Client: The target is an MpsC domain-containing protein from Cyanophyceae, annotated as part of a Na+-translocating membrane potential-generating system. Its sequence, possibly a single domain, is: MSYPTIGQLEREIAQRISALYYEQLGQRPSQVVCHFFDTELVISLEKSASPVEVTLISGGYENLAEQVRLFLDKIIKPQMQNLIEEIIGKPILDLMTNTNLATGRTGIIVVLRQLPEVRNPESIPKANWKNLTE

The starting binder is this nanobody: DVQLQESGGGLVQAGGSLRLSCAASGSILSFDSMGWWRQAPGKEREFVARITKEGFITLADSVKGRFTISIDSAENTLALQMNRLKPEDTAVYYCFAFRDGTYWGQGTQVTVSS

Predicted complex (target, then binder):
């Protein structure tokens, strides 16, 4: 009955991701932006590097910081999948993450089988609603 | 500092109903969202239902039309009404709540016999 708008879902996902990063890495990203495009969710994070990674980079140990990030992204991935599934109420097909430690940015692409249930589905960019009548 | 306690699980025949409750140690209205996940033996955990403090409800497709989620602010509990239960609903059901982090209950067993 009371379905959210797509924008309400986007804001909630961003809030939950910020909390997840604080819980796991001890610091929130300075910005989390989420947008749905058709059946994909694109998420970008600013200043997502942990204090330890920043310290390693400042000390000239960039290769070690990159290895740390690889394992941190592996640890965070299943938790991020769970929170997104919880919010949209549907399983996701795939979640892909990459972090550029030099700029502190993380990009995430989430692949969905179907659009989330919202009261404004026509506001989802690039969604092909003609196929919904199948 | 947040504690969640589930109750209401048990054994029921297919087609039957159960009502799960989740009691919180603090005010239930302080959470941004609350809900239920479940895990059957040998399977990954599965989202069931969620309600936000604004009243937005999300149900997994597998339970739509059969399960209802609600908050009883007077009793400070979250409830999951489960109707027309099927053997595939057999699982441990976990209550969760989100406020600056996620809190989990201990789980309650639901067993649906055919």
């Amino acid at each position: 009955m009371s379905y959210p708008t797509i924008g309400q879902l986007e804001r909630e996902i961003a809030q939950r991701i910020s909390a997840l990063y604080y819980e796991q890495l001890g610091q929130r990203p300075s910005q989390v932006v989420c947008h749905f495009f058709d059946t994909e969710l694109v998420i970008s994070l600013e200043k997502s590097a942990s204090p330890v990674e920043v310290t390693l980079i400042s000390g000239g140990y960039e290769n070690l910081a990159e290895q740390v990030r690889l394992f941190l992204d592996k640890i965070i991935k299943p938790q991020m999948q769970n929170l997104i599934e919880e919010i949209i109420g549907k399983p996701i097909l795939d979640l892909m993450t990459n972090t550029n430690l030099a700029t502190g940015r993380t990009g995430i692409i989430v692949v969905l089988r179907q659009l989330p249930e919202v009261r404004n589905p026509e506001s989802i960019p690039k969604a092909n609603w003609k196929n919904l009548t199948e | 500092d947040v504690q969640l306690q589930e109750s209401g699980g048990g054994l029921v025949q297919a087609g039957g109903s159960l009502r799960l409750s989740c009691a919180a140690s603090g005010s239930i209205l302080s959470f941004d969202s609350m809900g239920w996940w479940r895990q059957a033996p040998g399977k990954e955990r599965e989202f069931v239902a969620r309600i936000t403090k604004e009243g937005f409800i999300t149900l997994a497709d597998s339970v739509k039309g059969r399960f209802t989620i609600s908050i009883d602010s007077a009793e400070n509990t979250l409830a999951l009404q489960m109707n027309r239960l099927k053997p595939e609903d057999t699982a441990v059901y976990y209550c969760f709540a989100f406020r600056d982090g996620t809190y989990w209950g201990q789980g309650t067993q639901v067993t649906v016999s055919s």

With each chain numbered sequentially, how does it sit?

Consultant: All structures and outcomes here are computed, so they are plausible but experimentally untested. The binder's CDR2 places Arg50 in a salt bridge with target Glu12, and Phe56 against the target's N-terminus. Framework Trp37 and Phe47 join CDR3's Phe96 around target Glu86. Binder Phe98 lies on the helix bearing target Arg16 and Ala19.

Client: The first trial is F96E. The binder's Phe96 rests against target Glu86.

Consultant: This is predicted to weaken binding. No reliable pose emerges, but a carboxylate beside Glu86 would probably repel it.

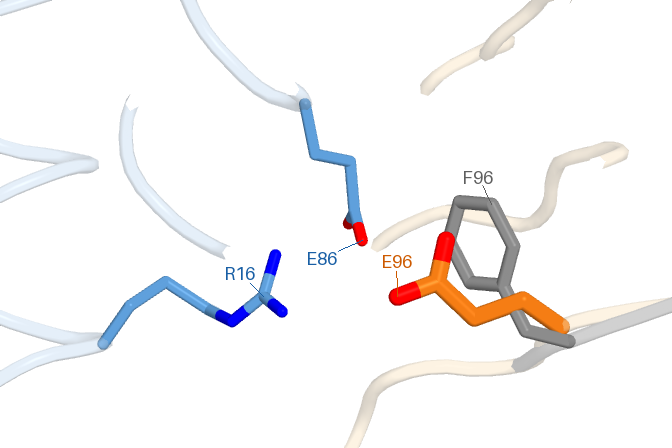
F96E overlaid on the earlier pose near target Arg16 and Glu86, with the old side chain gray, the new orange and target residues blue. Throughout, dashed lines are the polar contacts of just the one model drawn; the text follows the consensus of the predictions, so the two can differ.

Client: What about G55T, F56H and I57Y in CDR2? Gly55 has no steady contact, Phe56 covers target Ser2, Tyr3, Pro4 and Gln8, and Ile57 grazes Ser2.

Consultant: Predicted affinity decreases, and the placement is uncertain. Histidine may cover that patch less well, though any of the three could be responsible.

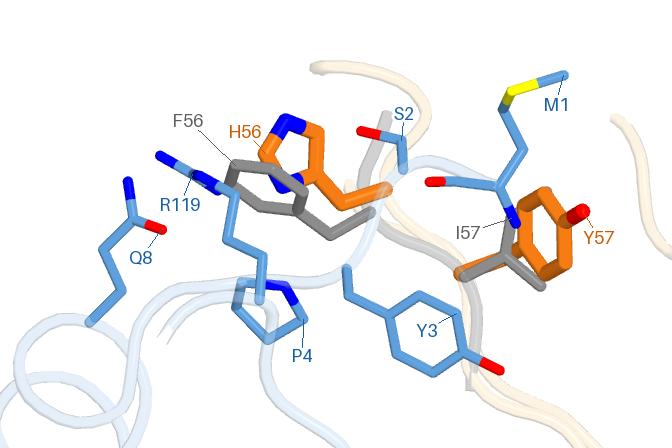
F56H and I57Y overlaid on the earlier pose, with target Met1 through Pro4 and Gln8.

Client: In CDR1, take L29S, F31L and D32E. Only Asp32 has a steady contact, a hydrogen bond to target Gln15.

Consultant: The combination is predicted to be neutral, so the starting design stays. Without a dependable pose, I cannot say whether the longer glutamate keeps that bond.

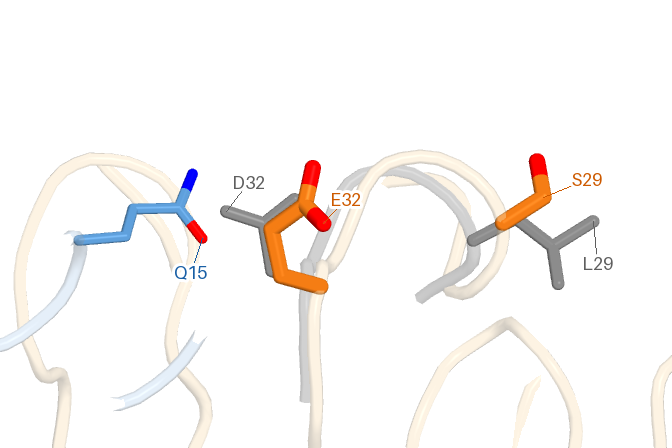
D32E and L29S with target Gln15.

Client: And D32L, F56L and F96Y? The old residues meet target Gln15, the N-terminal patch and Glu86, respectively.

Consultant: They are predicted to be deleterious, with no trustworthy pose. Leucine cannot make Asp32's side-chain hydrogen bond, but that is only one candidate explanation.

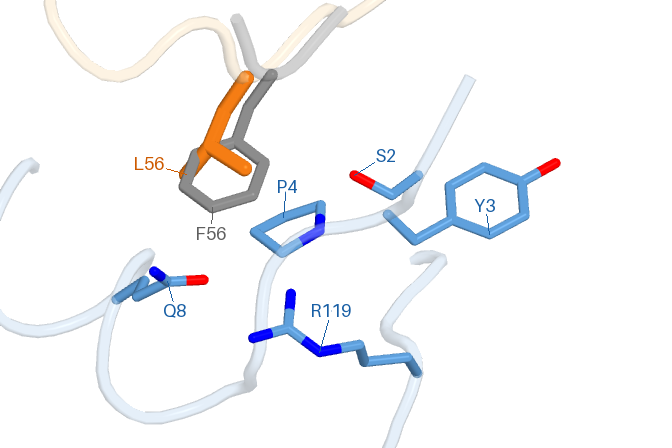
F56L with target Ser2, Tyr3, Pro4 and Gln8.

Client: Next come F56V, T58F and F96G. The phenylalanines contact the N-terminal patch and Glu86, while Thr58 skims target Glu86 through Gly89.

Consultant: These are predicted to weaken binding. The pose is unresolved, though removing both contacting rings plausibly costs packing.

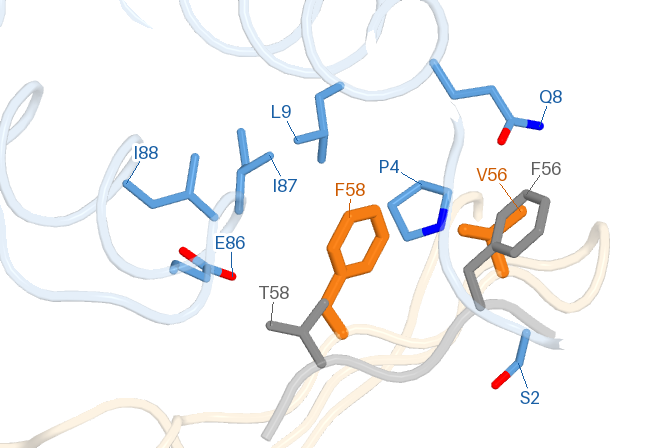
F56V and T58F with target Pro4, Gln8, Glu86 and Ile87.

Client: What of F98G, R99K and D100G in CDR3? Phe98 lies on target Arg16 and Ala19, Arg99 has no steady partner, and Asp100 brushes Ala19.

Consultant: Predicted affinity increases greatly, and this becomes the best design so far. The binder shifts. Gly98 and Lys99 touch only lightly, but Gly100's backbone hydrogen-bonds to target Arg16 and Glu23, and Gly101's gains a bond to Arg16. Binder Ser33 gains a hydrogen bond and Arg50 a salt bridge to target Glu86, while Trp37 and Phe47 lose their packing there. Shedding side chains probably lets the loop's backbone approach the helix, although no single change can take the credit.

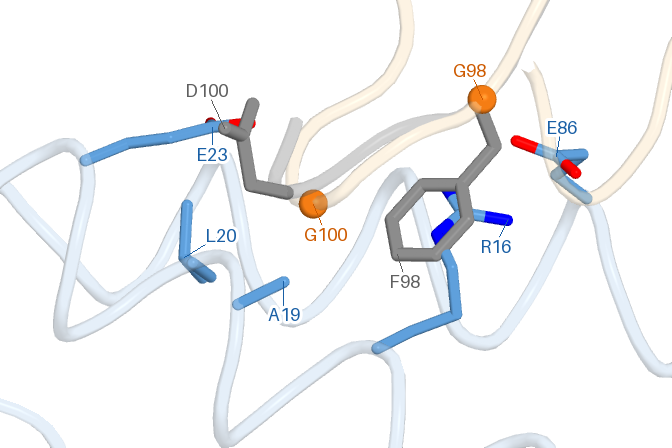
D100G and F98G, the old binder overlaid on the new pose, with target Arg16, Ala19, Glu23 and Glu86.

Client: Building on that design, what does F56Y do? Phe56 now leans on target Gln8.

Consultant: It is predicted to be neutral and is not kept. Tyrosine only grazes Gln8, so its hydroxyl seems to offer nothing useful.

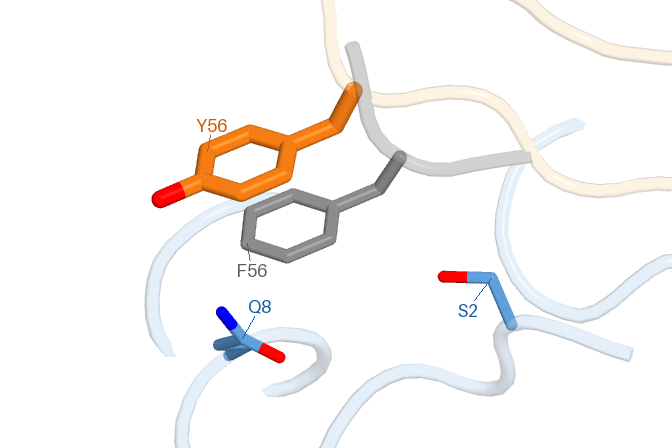
F56Y with target Ser2 and Gln8.

Client: Consider I57M, G98T and G100S. Ile57 grazes target Ser2, Gly98 brushes Arg16 and Glu86, and Gly100's backbone bonds to Arg16 and Glu23.

Consultant: Against the best design so far, predicted affinity decreases. Met57 skims the N-terminus, Thr98 presses on Arg16, and Ser100 merely brushes Glu23. The pose moves, restoring some original framework contacts but breaking the Ser33 and Arg50 links to Glu86 and Gly101's bond to Arg16. The added side chains may hold CDR3 off the helix.

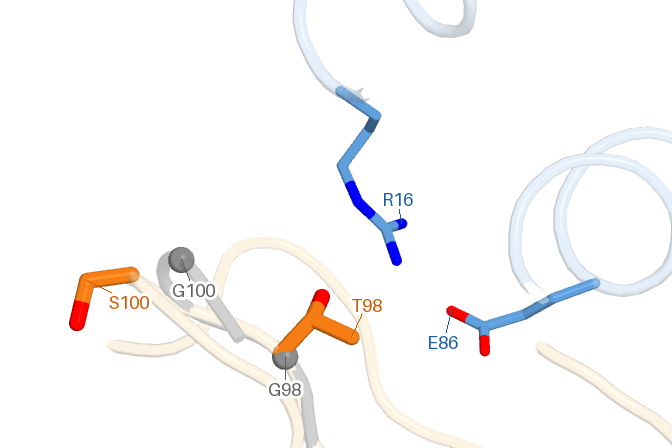
G100S and G98T, the old binder overlaid on the new pose, with target Arg16 and Glu86.

Client: How about F96R? Phe96 still rests on target Glu86.

Consultant: It is predicted to be strongly deleterious, and no pose is convincing. Opposite charges look attractive, but target Arg16 is also nearby. Since glutamate fares poorly too, this position probably favors an uncharged packing surface.

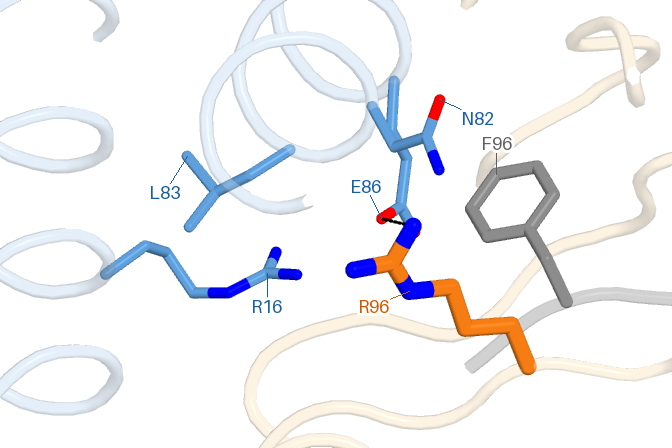
F96R with target Arg16, Asn82, Leu83 and Glu86.

Client: And G100N alone, replacing the glycine whose backbone bonds to target Arg16 and Glu23?

Consultant: Predicted affinity decreases sharply. Asn100 contacts Ala19 and hydrogen-bonds to Glu23, and Lys99's backbone picks up Arg16, but binder Gly101 and Tyr103 lose their bonds to Glu23. Even a side chain that finds partners appears to disturb this loop's fit.

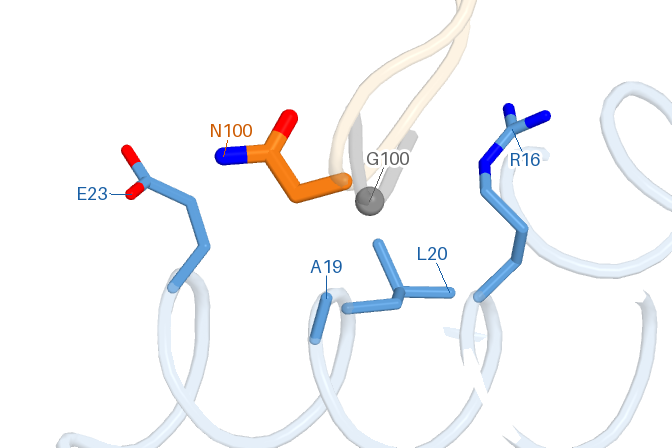
G100N with target Arg16, Ala19, Leu20 and Glu23.

Client: Now take F56L, F96G and G101V. The rings meet target Gln8 and Glu86, and Gly101's backbone bonds to Arg16 and Glu23.

Consultant: Together they are predicted to weaken binding greatly. Leu56 hardly reaches Gln8, Gly96 has no steady contact, and Val101 keeps only the Glu23 bond. Arg50's bridge to Glu86 and Tyr103's bond to Glu23 also disappear. Lost packing and a stiffer loop may both contribute.

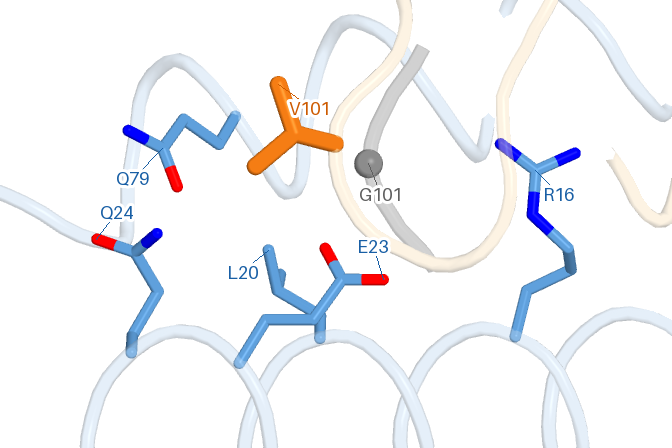
G101V with target Arg16, Leu20 and Glu23.

Client: What happens with R50F? Arg50 bridges target Glu12 and Glu86, lies against Glu86 and Ile87, and bonds to Ile87's backbone, though it sits near the like-charged Arg16.

Consultant: The change is predicted to be highly deleterious. Its pose is uncertain, but phenylalanine can supply neither the salt bridges nor the hydrogen bond, which likely explains the loss.

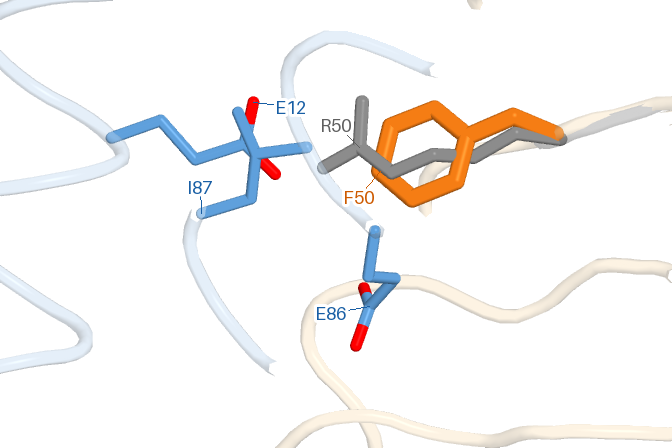
R50F overlaid on the earlier pose, with target Glu12, Glu86 and Ile87.

Client: And S33Y, T58V and G101Y? Ser33 hydrogen-bonds to target Arg16 and Glu86, Thr58 has no steady contact, and Gly101 bonds to Arg16 and Glu23.

Consultant: Predicted affinity decreases substantially. Tyr33 lies against Arg16 and Tyr101 against Glu23, while Val58 skims Glu86 through Gly89. The binder shifts and regains some framework contacts, but Gly100 loses both backbone bonds and Thr102 its bond to Arg16. The rings probably crowd out the close polar contacts.

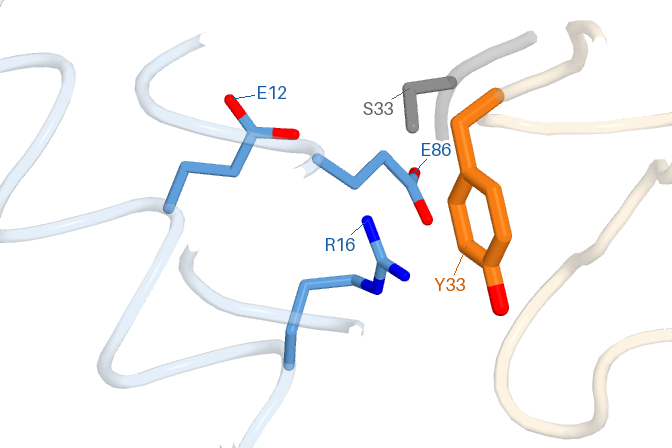
S33Y with target Glu12, Arg16 and Glu86.

Client: What about I57S? Ile57 only grazes target Ser2.

Consultant: It is predicted to be neutral and is not carried forward. Serine touches Ser2 just as lightly, suggesting a peripheral position. Tyr103's bond to Glu23 goes too, so that bond alone seems dispensable.

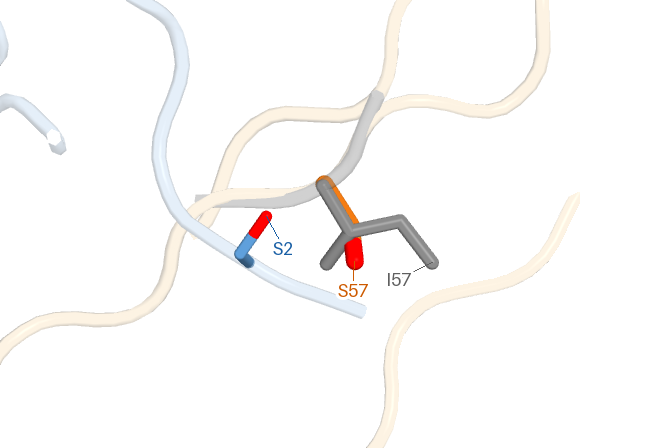
I57S with target Ser2.

Client: And F31L by itself? Phe31 has no steady contact with the target.

Consultant: This is predicted to be beneficial, and it is kept. Leu31 has no steady contact either, and Gly100 loses its bond to Glu23, so the contacts do not explain the gain. Nor did it appear when F31L accompanied L29S and D32E in the starting design.

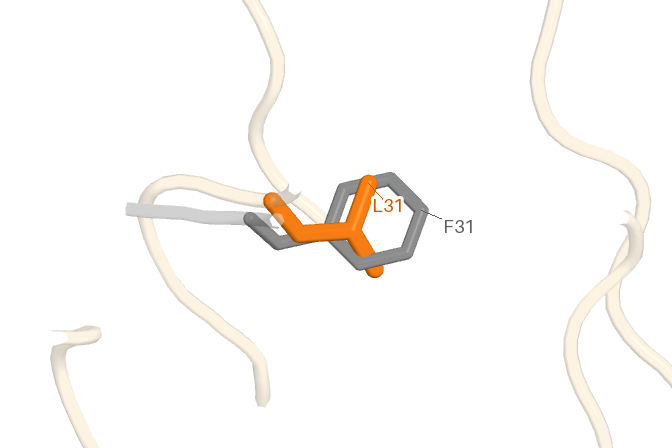
F31L, with no target residue close enough to be drawn.

Client: Which design is best overall?

Consultant: The one carrying F31L, F98G, R99K and D100G. Its predicted affinity increases greatly over the start, with moderate confidence in the modelled interface. Its sequence is: DVQLQESGGGLVQAGGSLRLSCAASGSILSLDSMGWWRQAPGKEREFVARITKEGFITLADSVKGRFTISIDSAENTLALQMNRLKPEDTAVYYCFAGKGGTYWGQGTQVTVSS

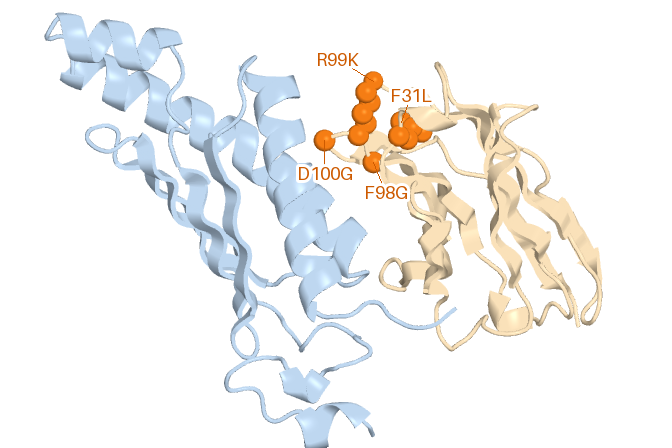
The final complex, target pale blue and binder pale orange, with side chains that differ from the start as orange spheres.

Client: So what does this target want from a binder?

Consultant: The predictions favor a close polar fit around target Glu12, Arg16, Glu23 and Glu86. On the binder, that means arginine at 50 to bridge Glu12 and Glu86, a small hydrogen-bonding residue like Ser33, and phenylalanine at 96 against Glu86. They favor glycines at 98, 100 and 101, with the latter two offering backbone bonds to the helix, although only position 100 is tested alone. Thr102 adds hydrogen bonds to Arg16 and Glu86. At the edge, 56 accepts phenylalanine or tyrosine, and 57 tolerates serine. Leucine is favored at 31 for unclear reasons. The predictions argue against charge at 96, losing Arg50, and adding bulk where CDR3 meets the helix.